# Side-chain replacements in a minibinder against a Bacillus group-specific protein

A phenylalanine stands out at the site studied on the Bacillus group-specific protein, an aromatic ring on a largely helical surface rich in lysine and arginine. The structures and binding effects described here come from a prediction model, so they are plausible estimates rather than measurements.

Target sequence: MRKGYWNKSTALQVLHILLKEKYKMAEEDVLQTCDTKWVVANDLSTPLHNFWKNNPFRMLHDYNPEVYTIEKWEVIKRMRRKKRVGNKNTPIA

Starting binder sequence: QNLFGFMTKEEAEDLLDEIEDMAEDIGNEIFRHGEKNEETIEIDDRVSKIMTILYELRYELQNQ

Here is the predicted structure of the unmutated complex.
């Protein structure tokens, strides 16, 4: 019943409403925020699995391929990785 | 109530994040090359299953 409700178009319409109407996110905010955890928290986990192989970048790319490119996503991912490792003291000179 | 008696919840979540990053890297590499054949479809499916397992593990960890 609910599992068979989603198609790609309906999921992207819901994503559009979340990004532009509910949260009103700028493009950089989307790249910073919309990882798998965000998608799950916003009830899009089933379509993410069914249509985008659980890959949030592929969903964003299908939503707007000119804005959400693999290059931008990888830059943001590297920045997230640096913050997660924590702040080391400045490198030894 | 550590998972293995030597790992905190925060350490376990960091490990799950690292594994998730590696799985996403594989899926993104397939996307970058754009090739769609039987082999890449199977790899995509396996990566997707890994992501599902990671989600389930994270859910269980966070609801301890």

The 64-residue binder meets the target with two helices. Each round modifies the best design so far.

## 1. G27Q

The binder carrying G27Q is predicted to outperform the starting design. Gly27, in the first helix, offers only a backbone hydrogen bond to target Arg58. Glutamine keeps it and adds hydrogen bonds to target Asn55 and the Lys53 backbone, which may account for the gain. G27Q is carried forward.

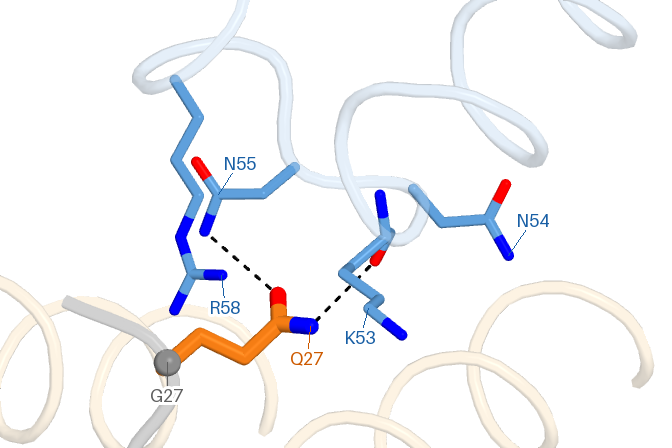
G27Q beside target Lys53, Asn54, Asn55 and Arg58, with the old side chain gray, the new one orange and target residues blue. Throughout, dashed lines are the polar contacts of just the one model drawn; the description keeps to bonds found in a majority of the models.

## 2. Q27M and E38P

With Q27M and E38P, binding is expected to be looser than in the best design so far. Methionine rests against target Lys53, Asn55 and Arg58 but lacks glutamine's side-chain hydrogen bonds. Binder position 38 makes no stable contact, although proline could disturb the second helix, so either replacement may be responsible.

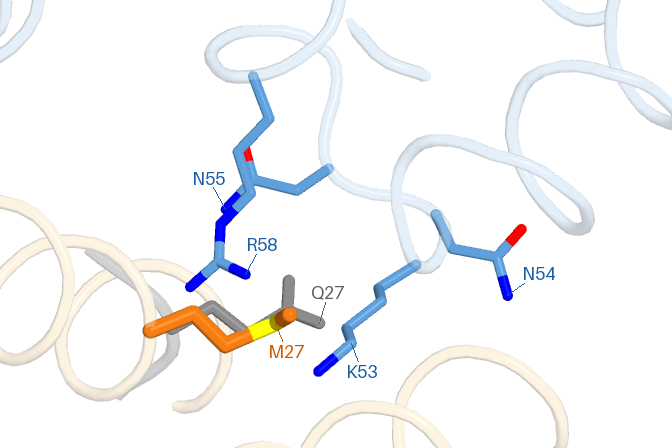
Q27M beside target Lys53, Asn54, Asn55 and Arg58.

## 3. Q27E

What Q27E does is greatly reduce predicted binding. Glutamate still bonds to target Asn55 and gains a salt bridge with target Arg58, but it cannot donate a hydrogen bond to the Lys53 backbone. Binder Asp45 also loses its salt bridge to target Lys53. These losses apparently outweigh the new charge pairing.

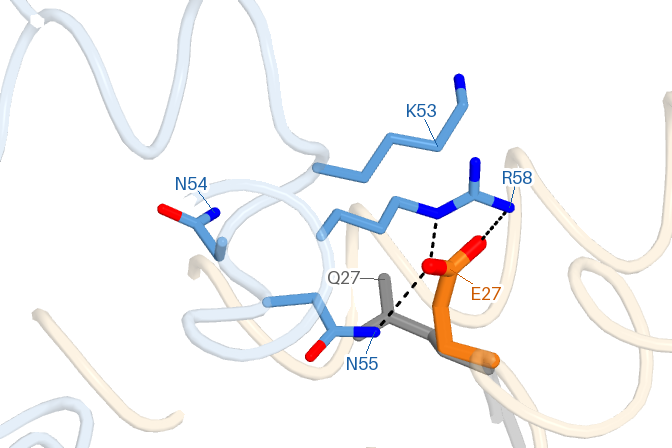
Q27E beside target Lys53, Asn54, Asn55 and Arg58.

## 4. S48L

For S48L, the predicted binding outlook is negative. Ser48, in the binder's second helix, hydrogen-bonds to target Asn54 and the Lys53 backbone. Leucine lies against both residues and target His49 without those bonds, suggesting that nonpolar bulk suits this spot poorly.

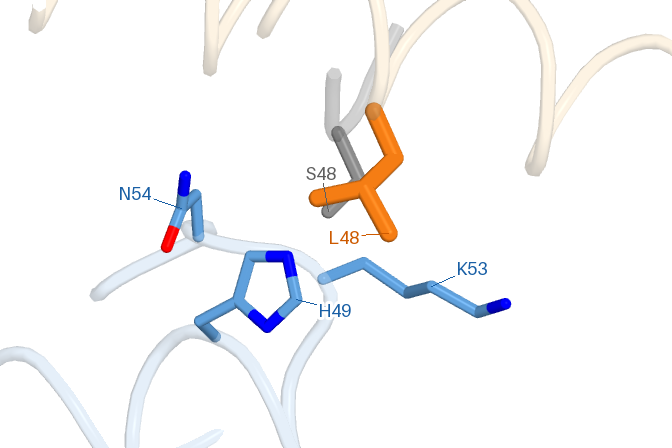
S48L beside target His49, Lys53 and Asn54.

## 5. T52Q and Y55K

With T52Q and Y55K, computed affinity goes up. In the second helix, Gln52 preserves threonine's hydrogen bond to target Asn54. Where Tyr55 leans only on target Val40, lysine also lies along target Thr36 and Asn54 and hydrogen-bonds to Ser45 and Asn54. A flexible chain may fit better here, but neither replacement is tested alone. Both are carried forward.

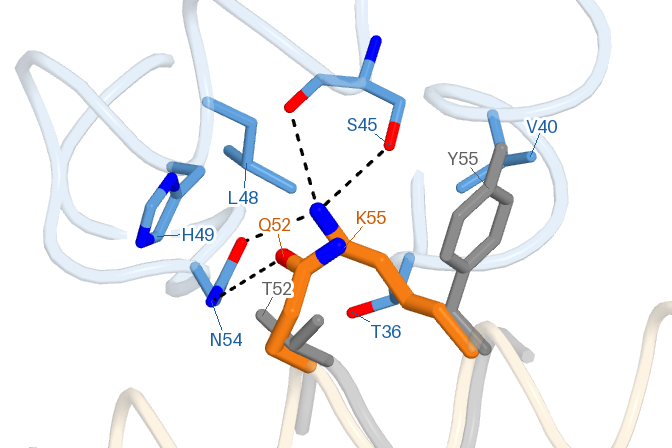
T52Q and Y55K beside target Thr36, Val40, Ser45, His49 and Asn54.

## 6. R58K

The binder carrying R58K is predicted to underperform the best design so far. Binder Arg58, in the second helix, sits against target Lys37 despite their like charges. The shorter lysine loses that contact, and the salt bridge from binder Asp17 to Lys37 disappears too. Arginine may help hold this target lysine in place.

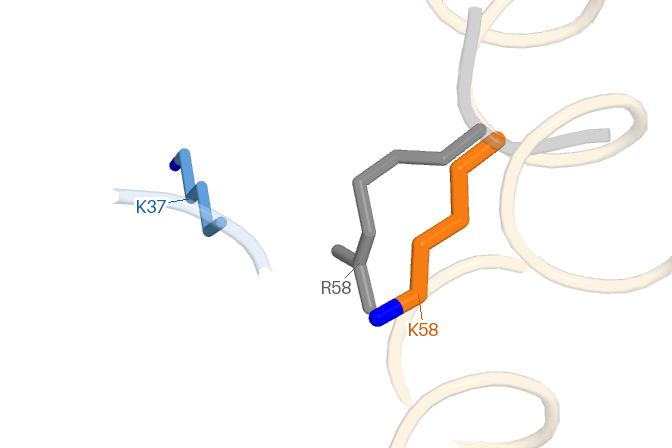
R58K beside target Lys37.

## 7. F31R and R58K

With F31R and R58K, binding is expected to be far looser. Phe31, in the binder's first helix, nestles against target Phe57, His61 and Ile70, a patch likely to disfavor a charge. The new complex cannot be modelled reliably, so its contacts offer no explanation, and R58K already carries a penalty alone.

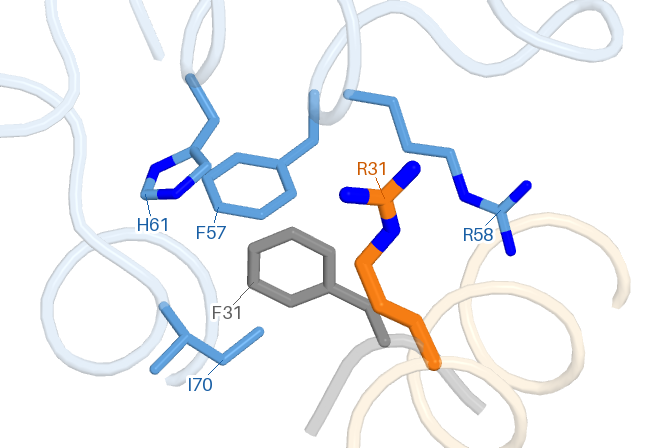
F31R beside target Phe57, Arg58, His61 and Ile70.

## 8. K55R

The effect of K55R is to reduce predicted binding. Arginine still touches target Val40 and bonds to Asn54, but gives up lysine's contact with Thr36 and its hydrogen bonds to Ser45. Since the charge is unchanged, its broader end may be the poorer fit.

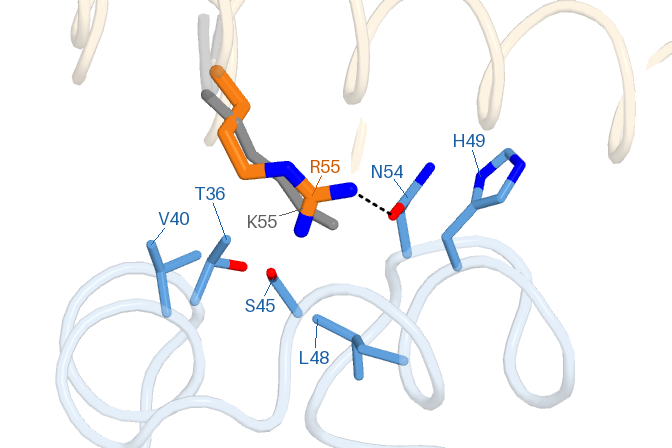
K55R beside target Thr36, Val40, Ser45 and Asn54.

## 9. D14E and D44W

For D14E and D44W, the modelled binding outlook is strongly negative. Binder position 14 has no lasting target contact in either form. In the second helix, tryptophan trades Asp44's salt bridge with target Arg58 for contact with that arginine, Lys53 and Asn55. The lost charge pair is a plausible cause, though it is not isolated.

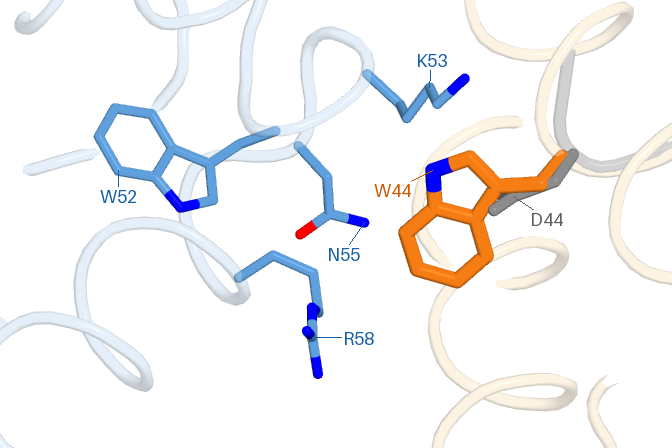
D44W beside target Trp52, Lys53, Asn55 and Arg58.

## 10. I30D and Q52T

With I30D and Q52T, computed affinity falls sharply. Binder Ile30 only grazes target Arg58, and aspartate makes no stable contact, while position 52 keeps its bond to target Asn54. These contacts explain little, although aspartate might destabilize the binder's first helix.

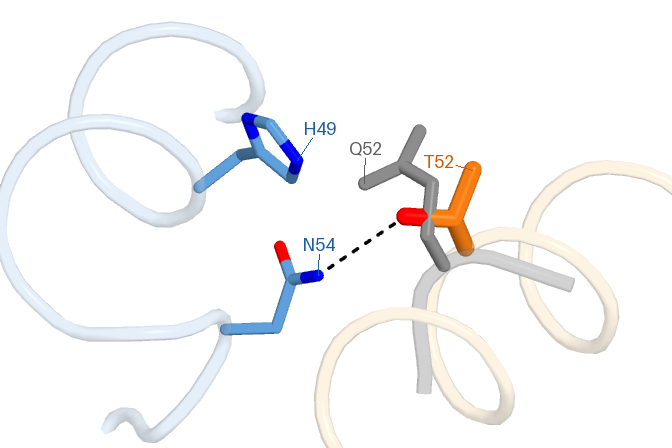
Q52T beside target His49 and Asn54.

## 11. D14N and E18D

The binder carrying D14N and E18D is predicted to roughly match the best design so far. Neither first-helix position steadily engages the target beforehand. Asn14 now brushes target Arg84, while Asp18 forms a salt bridge with it and touches target Ile92. The added contacts bring no evident benefit, and the pair is not kept.

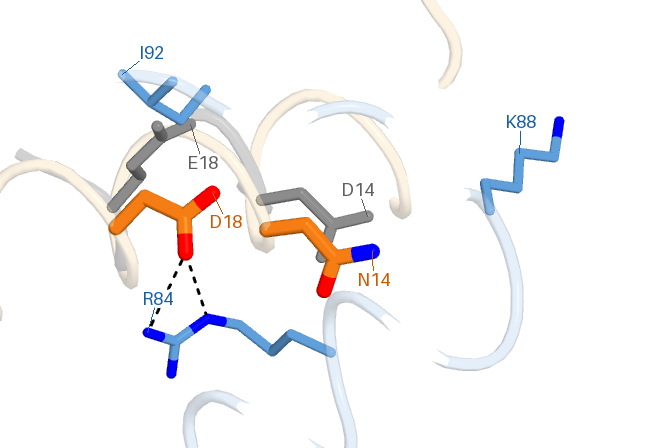
D14N and E18D beside target Arg84, Lys88 and Ile92.

## 12. Q27G and K49D

With Q27G and K49D, binding is expected to be on par with the best design so far. Glycine gives up the bonds to target Lys53 and Asn55, and binder position 49 has no stable contact either way. Given round 1, the contacts do not explain the tie. Extra negative charge near a basic target might offset the loss. Neither replacement is kept.

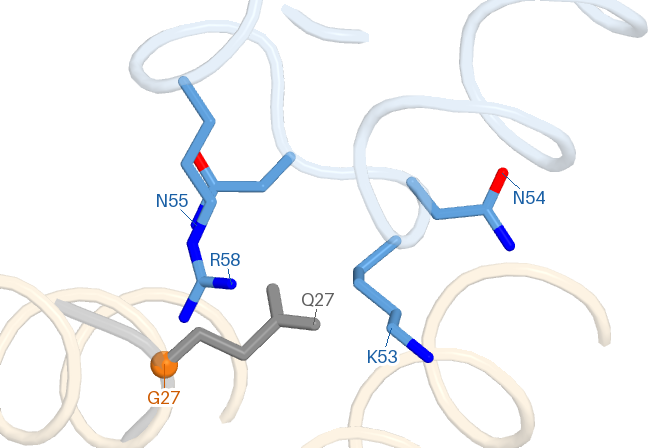
Q27G beside target Lys53, Asn54, Asn55 and Arg58.

## 13. K55M

K55M leaves predicted binding about as it was. Methionine retains contact with target Thr36, Val40 and Asn54 but makes none of lysine's hydrogen bonds. A slender, flexible shape therefore seems to matter more here than charge. Lysine stays.

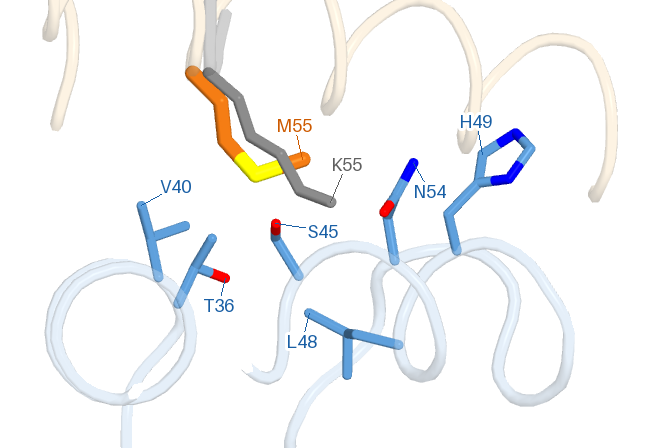
K55M beside target Thr36, Val40, Ser45 and Asn54.

## 14. R32E and K36S

For R32E and K36S, the predicted binding outlook is neutral. First-helix position 32 exchanges a salt bridge with target Glu74 for contact with target Ile70, while binder loop position 36 remains unengaged. That salt bridge appears dispensable in this combination, which is not kept.

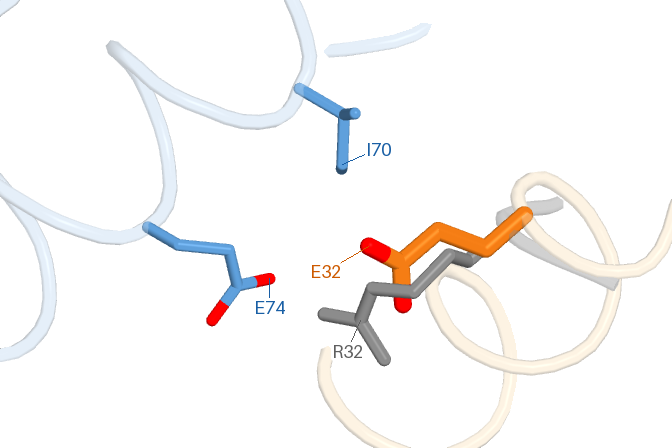
R32E beside target Ile70 and Glu74.

## 15. G34K and K55M

With G34K and K55M, computed affinity is essentially flat. Binder loop position 34 finds no lasting partner, and methionine again keeps the contacts with target Thr36, Val40 and Asn54 while shedding the hydrogen bonds. Neither replacement is kept.

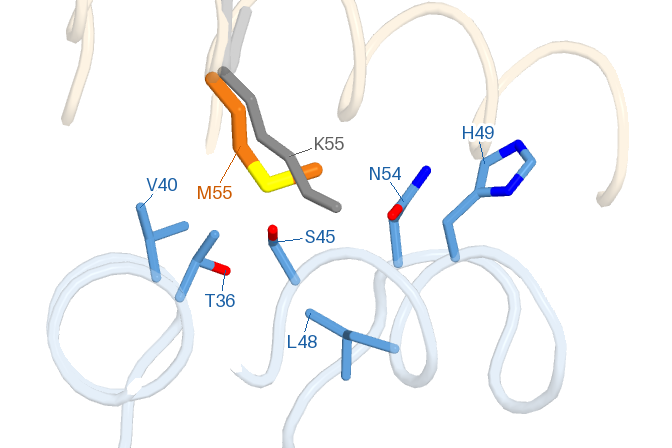
K55M beside target Thr36, Val40, Ser45 and Asn54.

## 16. S48T

The binder carrying S48T is predicted to bind less well than the best design so far. Threonine retains the bond to the target's Lys53 backbone, but presses against Asn54 and loses serine's side-chain bond to it. Even one extra methyl group may crowd this position.

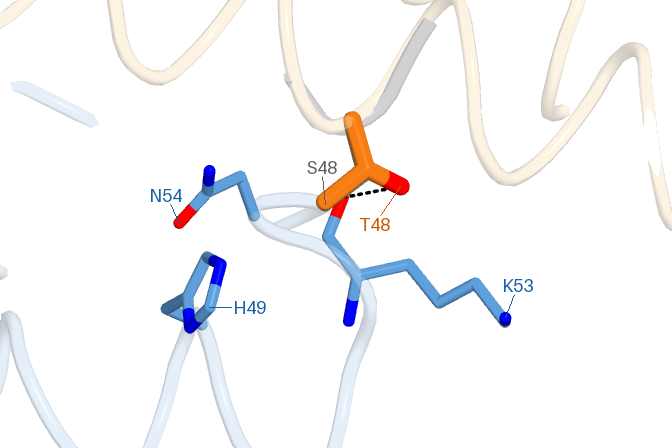
S48T beside target His49, Lys53 and Asn54.

## 17. F31T and R58A

With F31T and R58A, binding is expected to be much looser. Threonine hydrogen-bonds to target Arg58 but abandons the patch of Phe57, His61 and Ile70. Alanine at binder position 58 no longer reaches target Lys37. Both losses probably contribute.

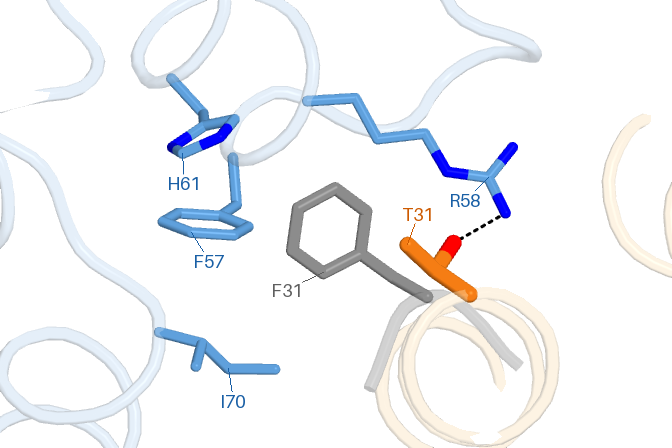
F31T beside target Phe57, Arg58, His61 and Ile70.

## 18. F31Y and S48A

Together, F31Y and S48A greatly reduce predicted binding. Tyrosine stays against target Phe57 and hydrogen-bonds to His61, but loses contact with Ile70. Alanine lacks the hydroxyl that links binder Ser48 to target Lys53 and Asn54. The two effects cannot be separated.

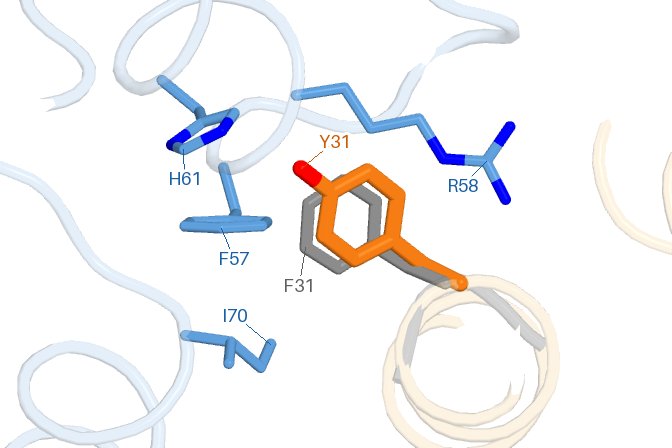
F31Y beside target Phe57, Arg58, His61 and Ile70.

## 19. M51L and E56D

For M51L and E56D, the predicted binding outlook is positive. In the second helix, leucine rests on target Asn54 as methionine does, and position 56 has no stable target contact before or after. Binder Gln52 gains contact with target His49, which may reflect better seating of the helix, but the cause is unclear. Both replacements are carried forward.

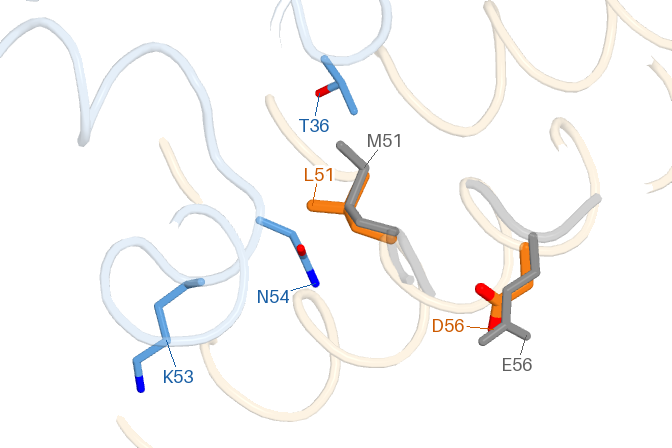
M51L and E56D beside target Thr36, Lys53 and Asn54.

## The final design and what the target wants

The best design overall comes from round 19 and carries G27Q, M51L, T52Q, Y55K and E56D. It is predicted to bind far better than the starting design, and its interface is modelled with confidence.

Final binder sequence: QNLFGFMTKEEAEDLLDEIEDMAEDIQNEIFRHGEKNEETIEIDDRVSKILQILKDLRYELQNQ

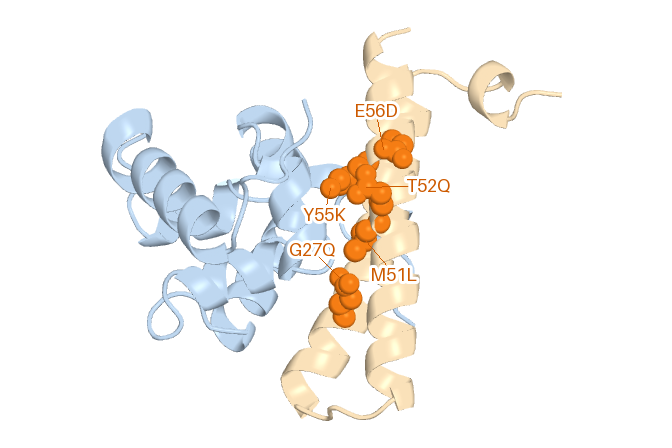
The final complex, with the target pale blue, the binder pale orange and side chains that differ from the start as orange spheres.

The predictions favor a binder that combines acidic groups, well-placed hydrogen bonds and an aromatic anchor. In its first helix, Phe31 covers target Phe57, His61 and Ile70, and a neutral Gln27 bonds to target Lys53 and Asn55, although glycine paired with K49D does about as well. Binder Asp17, Asp21, Glu24 and Asp25, none of them varied here, pair with the target's Lys37, Lys77, Arg81 and Arg84.

In the second helix, the predictions favor an acidic Asp44 opposite target Arg58, a small Ser48 hydroxyl beside target Lys53 and Asn54, and Leu51 and Gln52 around that same asparagine. Binder position 55 suits a slender lysine or methionine, and position 58 an arginine against target Lys37.

On the binder, the predictions disfavor glutamate at 27, leucine or threonine at 48, arginine at 55 and lysine at 58. Replacing Ile30, Phe31 or Asp44 also looks costly, though each is changed only alongside another residue. An added salt bridge is no guarantee of tighter predicted binding, even on this highly charged surface.